Scientist: The target is a bacterial DUF3024 domain-containing protein, and the binder is an antibody Fv.

Target sequence: MALTEVQRAQVDKLLTAYCAKRVPPAVQPKVRLGYRIEGNAVILFEERPAFQPPHDWQELVIAKFTYVGTKREWQLYCQHRDLRWHSYQALPAASSFAKLLDEVDADPTGIFWG

Starting design: VH: QVQLQETGGGLVQPGGSMKISCVTSGFKLSDKSLSWVRQSPGKGLEWVAEIEPKMFDYTTYYAPSVKGRFTVSRDDSQNMVYLQMNNLRAEDTGIYYCAQTALRTVPLKYWGQGTTVTVSS VL: DIVLTQTPLTLPVSPGQRATISCRASQSLLKQNRNFLNWYQQKPGQPPKLLVHAASELASGVPARFSGSGSGTDFTLTIHPVEPEDFATYYCQQTLSDTLTFGGGTKLEIK

Folding the sequences together gives this model.
């Protein structure tokens, strides 16, 4: 089930601000942050130029946030070294998207930003 | 200050057993993976084992040369990681380091001073 | 296991010159536009020290005279200019596999 208009607007506001804060203009020629919304999922990703010509910008996913309407909660996923999505067990869910984004930013385990 | 300190090395006969420990401080061990890496004059650096935190069910990984003989374990409440070494061979002789990394993409950022294990008759 | 072959085994250089150390992997270390290759420096009597991760990203506090480059199977650590404190052994390491492996090392020696 897709995000509501209100949920999408909140995600857009928070992630636009977060991506700008985390990657200021001075470093943007080398790395960018972005996100996309796919149904009930929000994917936060990093982009860097490919190592091989023609050096097109390539996406590396960082975190996935999924809204589960029946539980009225957001769930947080991380990629393990197997490159599959796993529940982020240190804080697997919260009622607010902002709380999970704060956890990703703080990154106490190092799973998101290293 | 992140600190790692290995203890428990010494002399052991071939076929014997030994348990070495890594005492940690200055970081939350429960958030981190740790690896054991050994070094001998003939082989350079050799990664031995890794243990992941509770978030990944304490999953363990072993080098083929030690799999089945060595067991890595942890006690997060005591800030300890252990390496139980059984059926020791002469080629297991070396300095054993514990090293800490963040969970994602795995540089070994902080290392202990090492403890020496000597397997000899 | 992924085998890492370092060349040369011993590299004599004079201070002020360029040192170039090679690491070749038995399979590509590039996955999702990221190279799973690290470089370490080790001086006698000390544990290894991380210099470079993800092939080209300098660790905190590492001088700018160190640089990593390469992608896929062929990687290079470059030191320019070489300073007296840089004489040490250098190891590459892959972290793509669940079984981590190191290269055999390159000893940087004063010429």
């Amino acid at each position: 089930m897709a995000l509501t208009e209100v949920q999408r607007a909140q995600v857009d506001k928070l992630l636009t601000a977060y991506c700008a804060k985390r990657v200021p203009p001075a470093v943007q020629p080398k790395v960018r942050l972005g996100y996309r919304i796919e149904g009930n999922a929000v994917i936060l990703f990093e982009e860097r130029p490919a190592f091989q010509p023609p050096h097109d910008w390539q996406e590396l996913v960082i975190a996935k946030f999924t809204y589960v309407g029946t539980k009225r909660e957001w769930q947080l996923y991380c990629q393990h070294r197997d490159l599959r999505w796993h529940s982020y067990q240190a804080l697997p869910a919260a009622s607010s998207f902002a709380k999970l984004l704060d956890e990703v930013d703080a990154d106490p385990t190092g799973i998101f930003w290293g | 200050q992140v600190q790692l300190q290995e203890t428990g090395g010494g002399l052991v006969q071939p076929g014997g057993s030994m348990k070495i420990s890594c005492v940690t401080s200055g970081f939350k061990l429960s958030d981190k993976s740790l690896s054991w890496v050994r070094q001998s004059p003939g082989k350079g650096l050799e990664w031995v084992a890794e243990i992941e935190p509770k978030m990944f069910d304490y999953t363990t990984y072993y080098a083929p040369s030690v799999k089945g003989r060595f067991t890595v374990s942890r006690d997060d409440s005591q800030n300890m990681v252990y390496l139980q070494m059984n059926n020791l061979r002469a080629e297991d002789t070396g300095i054993y380091y514990c090293a800490q990394t963040a969970l994602r993409t795995v540089p070994l950022k902080y290392w202990g001073q090492g403890t020496t294990v000597t397997v000899s008759s | 296991d992924i085998v890492l072959t370092q060349t040369p085994l011993t590299l004599p250089v004079s201070p002020g010159q360029r040192a170039t150390i090679s690491c070749r992997a038995s399979q590509s270390l590039l996955k999702q536009n990221r190279n799973f290759l690290n470089w370490y420096q080790q001086k006698p009597g000390q544990p290894p020290k991380l210099l470079v991760h993800a092939a080209s990203e300098l660790a905190s506090g590492v001088p700018a005279r160190f640089s990593g480059s390469g992608s896929g199977t062929d990687f290079t650590l470059t030191i320019h200019p070489v300073e007296p404190e840089d004489f040490a052994t250098y190891y590459c390491q892959q972290t793509l596999s669940d079984t981590l492996t190191f290269g055999g090392g390159t000893k940087l020696e004063i010429k």

How does the antibody sit?

Colleague: All structures and binding outcomes here come from computation, not measurement. H: and L: mark the heavy and light chains, each numbered sequentially, and residues without a prefix are the target's. H:Glu50, H:Glu52 and L:Asp98 form salt bridges with Arg81. CDR-H2 and CDR-H3 cover His80, Thr109 and Ile111, CDR-L1 rests on Phe51, Gln58 and Leu83, and L:Glu57 pairs with Arg48. Each candidate is compared with the incumbent, the best design so far.

Scientist: What does L:Asn33 to Ser do in CDR-L1?

Colleague: It is predicted to bind about as well, so the starting design stays. Asparagine hydrogen-bonds to the backbone of Arg48, Pro49 and Phe51. The shorter serine bonds to Gln58 instead and still packs against it, apparently an even trade.

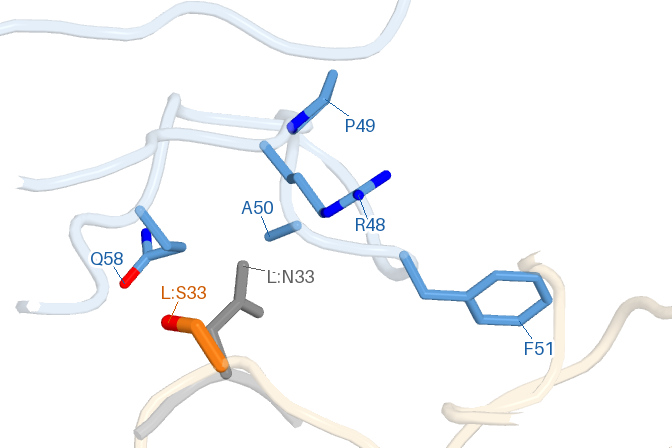
L:Asn33 to Ser near Arg48, Pro49, Phe51 and Gln58, with the old side chain gray, the new one orange and target residues blue. In every panel, a dashed line is a polar contact in that particular model; the text follows the consensus of the predictions, so the two can differ.

Scientist: And H:Leu103 to Tyr, in CDR-H3?

Colleague: The calculation has no real preference, and leucine stays. Leucine lies against Thr109 and Ile111, while tyrosine keeps Ile111 and trades Thr109 for His80. The ring seems to move the packing without improving it.

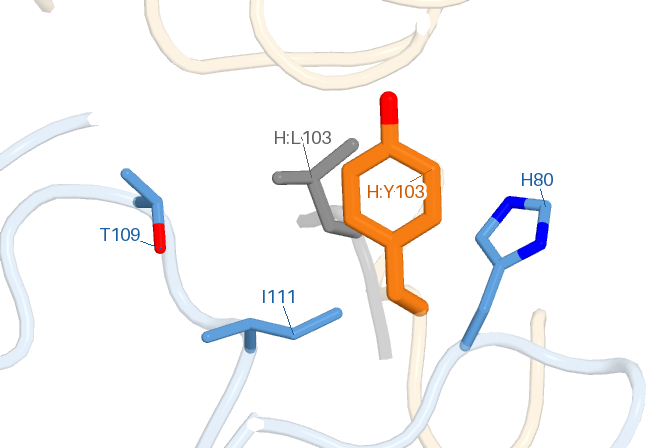
H:Leu103 to Tyr beside His80, Thr109 and Ile111.

Scientist: What about reversing a charge in CDR-L2, with L:Glu57 to Arg?

Colleague: That is predicted to boost binding, and it becomes the incumbent. Glutamate paired with Arg48, whereas arginine forms a salt bridge with Glu46 and packs along Arg48 despite their like charges. Nearby, L:Asn33 shifts its backbone bonding to Glu59, and L:Phe36 settles against Leu83. The benefit may come from both the new pairing and this repositioning.

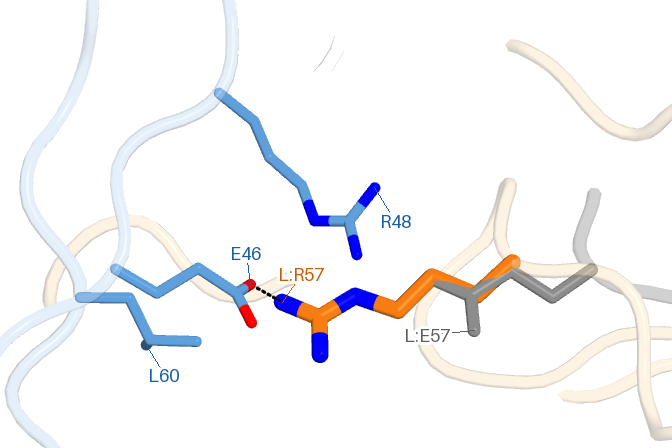
L:Glu57 to Arg with Glu46, Arg48 and Leu60.

Scientist: How does H:Val106 to Arg fare in CDR-H3?

Colleague: It is favored by the calculation and carried forward. Both side chains pack against Arg81, and the arginine brings a like charge close, so the direct contact doesn't explain the gain. The acidic antibody residues around Arg81 may offset the repulsion. In this model L:Asp98 bridges to Arg81, and L:Arg34 gains a hydrogen bond to the Val61 backbone.

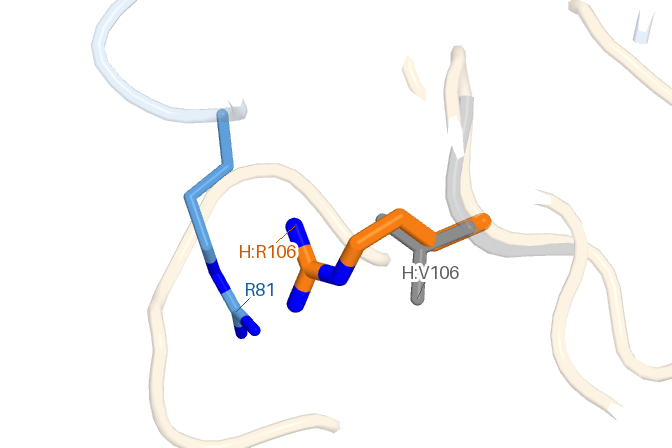
H:Val106 to Arg next to Arg81.

Scientist: Suppose L:Asn33 to Gly comes together with L:Phe36 to Glu, both in CDR-L1.

Colleague: The pair is predicted to bind far worse and is dropped. Glycine loses the bond to the Glu59 backbone and only grazes Gln58, while glutamate gives up the ring's contact with Leu83. A looser loop or a charge at a nonpolar spot could each be costly, and this candidate can't separate them.

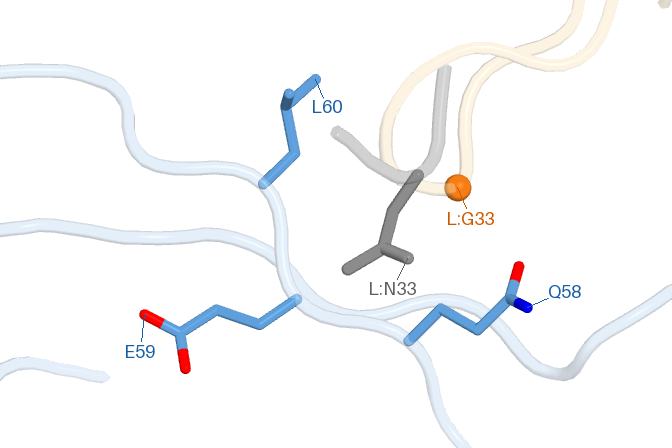
L:Asn33 to Gly near Gln58, Glu59 and Leu60.

Scientist: What happens with H:Arg104 to Lys plus H:Pro107 to Lys, in CDR-H3?

Colleague: This candidate is predicted to bind better and takes over as incumbent. H:Lys104 keeps the arginine's hydrogen bond to the Val61 backbone, adds one to Gln79, and packs on Gln79 and Leu83 in place of Ile111. Proline had no stable contact, but H:Lys107 reaches the backbone of Gly114. Flexible amines suit such oxygen acceptors, though the credit belongs to the pair.

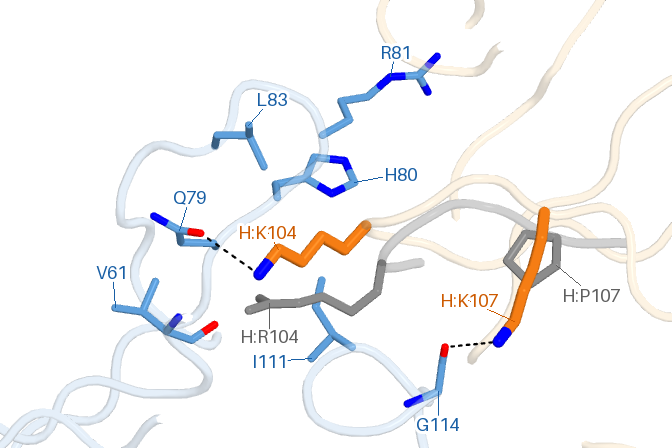
H:Arg104 to Lys and H:Pro107 to Lys among Val61, Gln79, Leu83, Ile111 and Gly114.

Scientist: Back in CDR-L1, what about L:Phe36 to Met?

Colleague: The calculation disfavors it, so phenylalanine stays. The ring rests on Leu83, and methionine finds no lasting contact. H:Glu50 also loses its bridge to Arg81, and H:Lys104 its bond to Val61. Being nonpolar seems insufficient here, and the ring's shape probably matters.

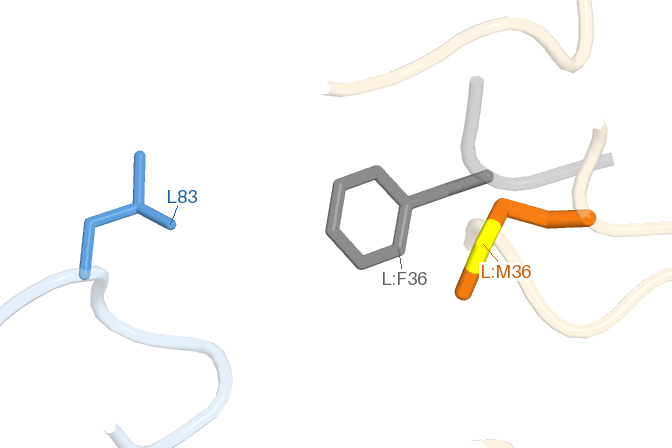
L:Phe36 to Met beside Leu83.

Scientist: And L:Lys31 to Leu, in the same loop?

Colleague: That is predicted to diminish binding sharply, and the incumbent stands. Lysine packs against Leu83, presumably through its long carbon chain, while the branched leucine has no steady hold on the target. Backbone bonds from H:Lys32 to Thr109 and from H:Lys104 to Val61 also go, suggesting a wider shift.

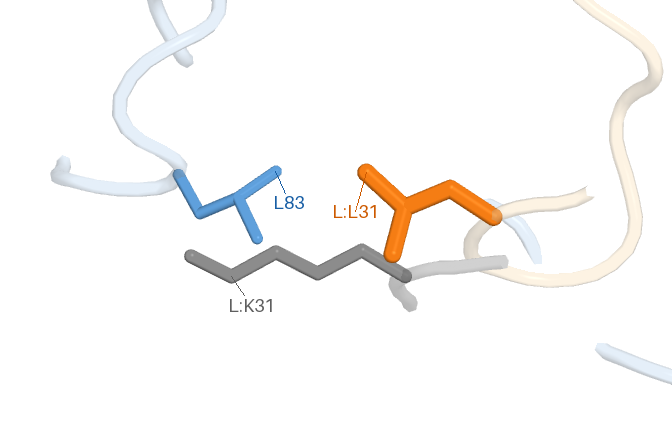
L:Lys31 to Leu beside Leu83.

Scientist: How about L:Arg57 to Trp?

Colleague: It is predicted to bind worse, so arginine remains. Tryptophan packs against Arg48 and Leu60 but cannot form the salt bridge with Glu46. Glutamate lacked that bridge too, which suggests the pairing is worth more than extra bulk.

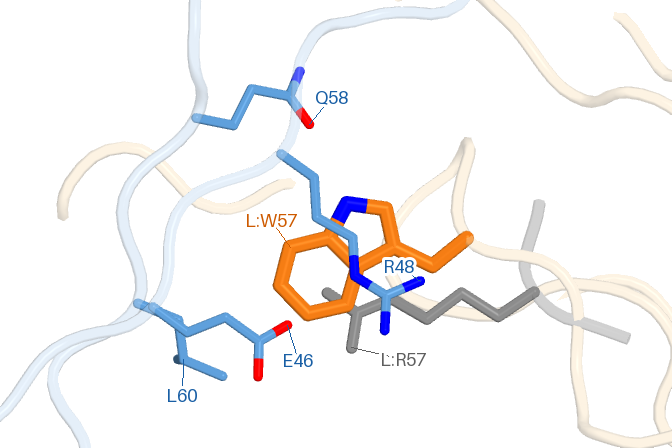
L:Arg57 to Trp with Glu46, Arg48, Gln58 and Leu60.

Scientist: What does L:Phe36 to Ala give?

Colleague: It is strongly disfavored by the calculation and set aside. A methyl group doesn't reach Leu83, and the heavy chain again loses its backbone bonds to Thr109 and Val61. Methionine's milder penalty fits the idea that it fills some of the ring's space, while alanine leaves a gap.

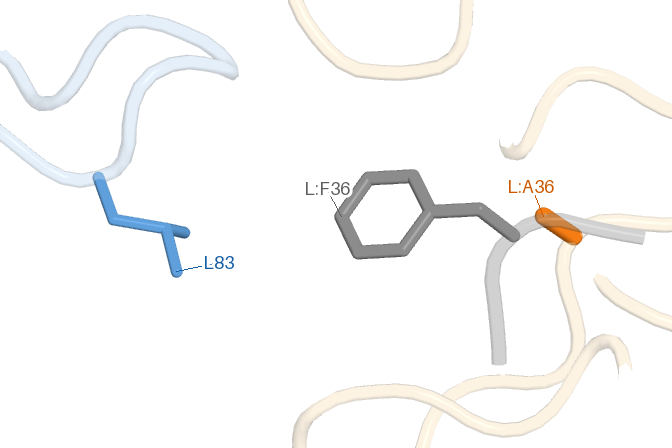
L:Phe36 to Ala beside Leu83.

Scientist: In CDR-H2, what about H:Met55 to Asn?

Colleague: Predicted binding is essentially unchanged, and methionine is kept. It spans Tyr88, Gln89 and Thr109, whereas the shorter, polar asparagine touches only Gln89. The contacts don't explain why that loss costs so little.

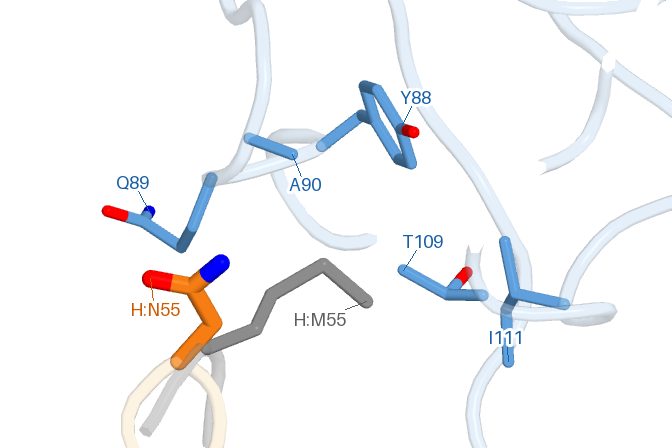
H:Met55 to Asn near Tyr88, Gln89 and Thr109.

Scientist: What if L:Lys31 to Pro is combined with L:Asp98 to Asn, in CDR-L3?

Colleague: Together they are predicted to diminish binding greatly, and neither is kept. Proline loses the Leu83 contact and restricts the backbone, while neutral asparagine only brushes Arg81 where aspartate made a salt bridge. The earlier leucine result makes losing L:Lys31 a plausible cause, but neither substitution is isolated.

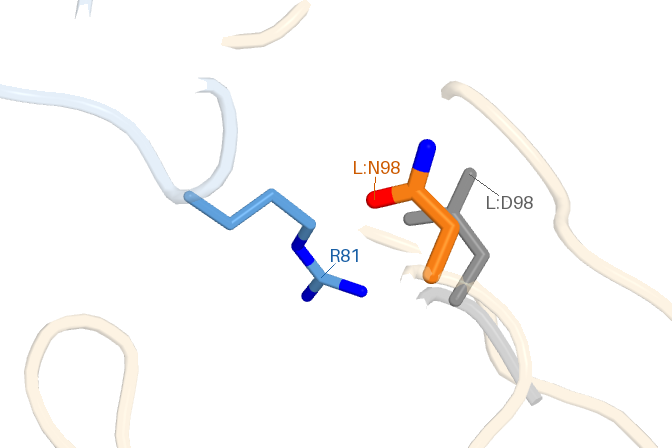
L:Asp98 to Asn next to Arg81.

Scientist: And H:Phe56 to Trp, in CDR-H2?

Colleague: It is neither favored nor disfavored by the calculation, so nothing changes. Phenylalanine lies against His80 and Ile111. The larger ring keeps His80 and swaps Ile111 for Cys78 and His86, so there seems to be room for it but no net reward.

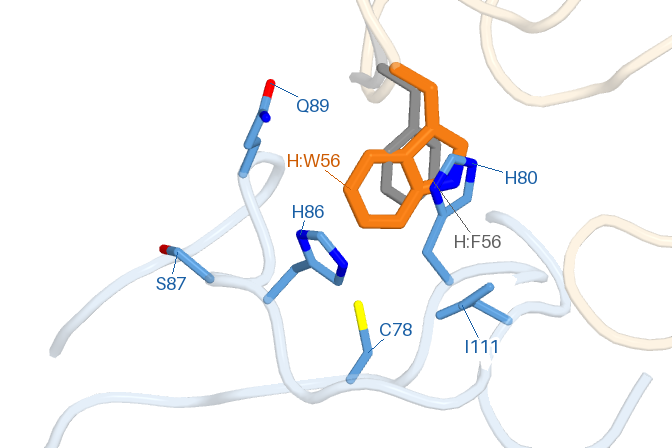
H:Phe56 to Trp among Cys78, His80, His86 and Ile111.

Scientist: How does H:Glu52 to Tyr, in CDR-H2, do alongside L:Asn33 to Ser?

Colleague: That candidate is predicted to bind much worse and is discarded. Glutamate hydrogen-bonds to His80 and forms a salt bridge with Arg81. Tyrosine scarcely meets Arg81, and H:Glu50 loses its bridge as well. Serine trades the Glu59 backbone bond for one to Gln58. Since serine alone was neutral, I suspect the tyrosine, although that comparison was in the starting design.

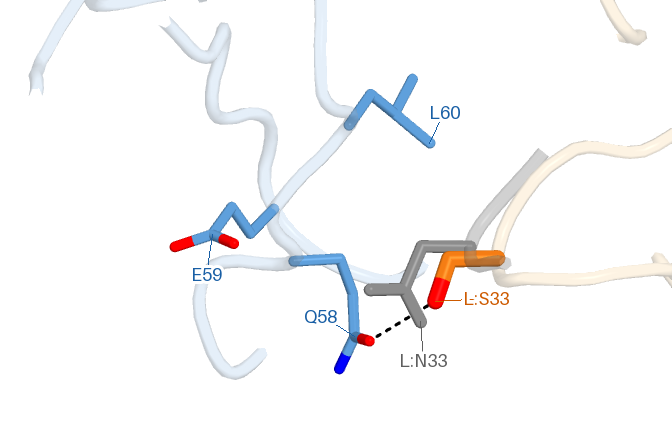
L:Asn33 to Ser near Gln58, Glu59 and Leu60.

Scientist: What about H:Lys107 to Thr with L:Asn33 to Leu?

Colleague: The calculation disfavors the pair heavily, and the incumbent holds. Threonine no longer reaches Gly114. Leucine packs against Gln58 and Glu59, but its side chain cannot hydrogen-bond. H:Lys104 also loses its bonds to Val61 and Gln79. The missing polar contacts are a likely cause, though either substitution could be responsible.

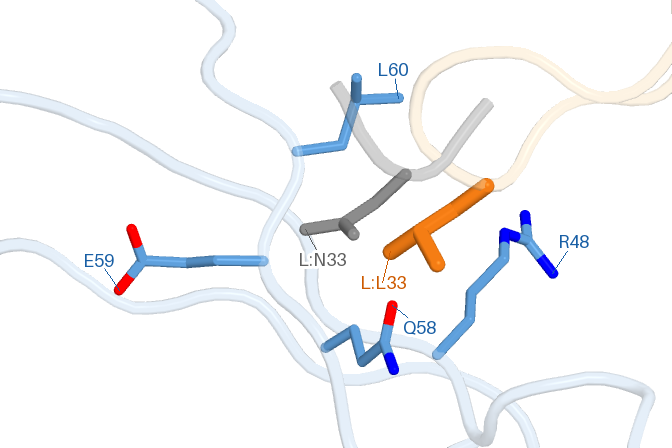
L:Asn33 to Leu with Arg48, Gln58, Glu59 and Leu60.

Scientist: And H:Phe56 to Met?

Colleague: It is predicted to bind about equally well, and phenylalanine stays. Methionine lets go of Ile111 but keeps His80. Every side chain tried here covers His80, which may be all this position needs.

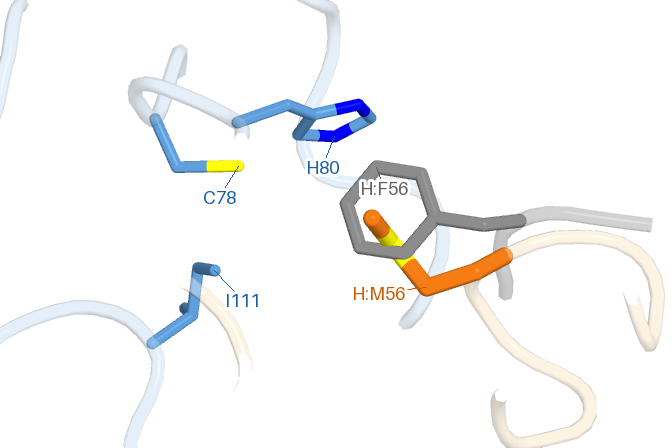
H:Phe56 to Met near Cys78, His80 and Ile111.

Scientist: What does L:Arg34 to Leu do in CDR-L1?

Colleague: It is predicted neither to boost nor to diminish binding, so arginine is retained. Both side chains pack against Leu60, suggesting that the carbon chain matters more here than the charge.

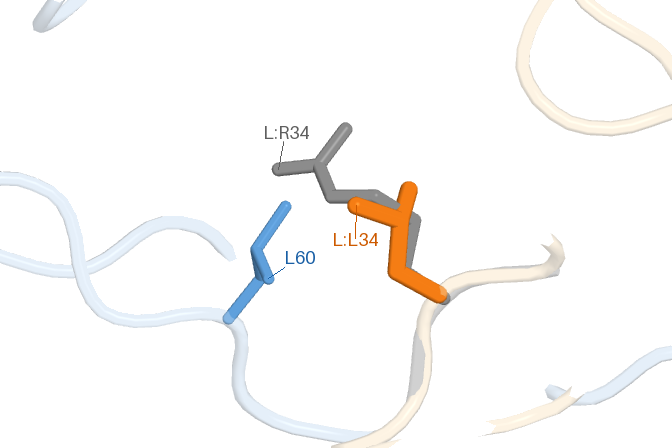
L:Arg34 to Leu beside Leu60.

Scientist: Which design comes out best overall?

Colleague: The one carrying L:Glu57 to Arg, H:Val106 to Arg, H:Arg104 to Lys and H:Pro107 to Lys. It is predicted to bind far better than the start, with a confidently modelled interface.

Final design: VH: QVQLQETGGGLVQPGGSMKISCVTSGFKLSDKSLSWVRQSPGKGLEWVAEIEPKMFDYTTYYAPSVKGRFTVSRDDSQNMVYLQMNNLRAEDTGIYYCAQTALKTRKLKYWGQGTTVTVSS VL: DIVLTQTPLTLPVSPGQRATISCRASQSLLKQNRNFLNWYQQKPGQPPKLLVHAASRLASGVPARFSGSGSGTDFTLTIHPVEPEDFATYYCQQTLSDTLTFGGGTKLEIK

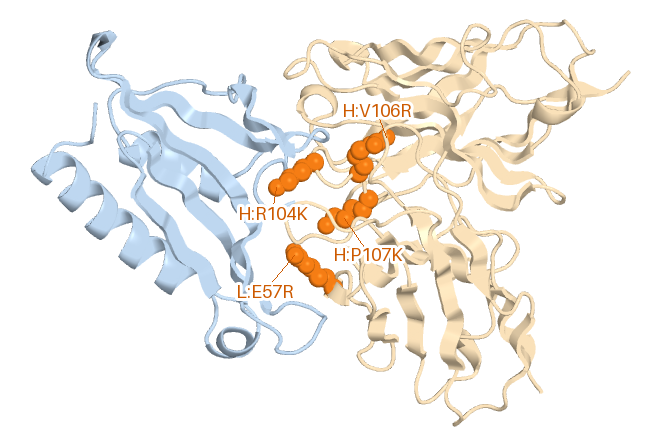
The whole final complex, with the target pale blue, the binder pale orange and side chains that differ from the start as orange spheres.

Scientist: So what does this target want from a binder?

Colleague: The predictions favor covering Leu83 with an aromatic ring at L:36 and a long lysine at L:31, and pairing Glu46 with arginine at L:57. Around Arg81 they favor keeping the glutamates at H:50 and H:52, with arginine preferred to valine at H:106. The L:Asp98 bridge seems less critical, since several neutral candidates lose it. Lysines at H:104 and H:107 are favored as a pair, bonding to Val61, Gln79 and Gly114.

A small hydrogen-bonding residue looks suitable at L:33, though glycine and leucine appear there only alongside other substitutions. H:55, H:56, H:103 and L:34 tolerate the alternatives tried. The calculations argue against removing the ring at L:36, shortening L:31, trading the Glu46 salt bridge for bulk and, less certainly, putting an aromatic residue at H:52.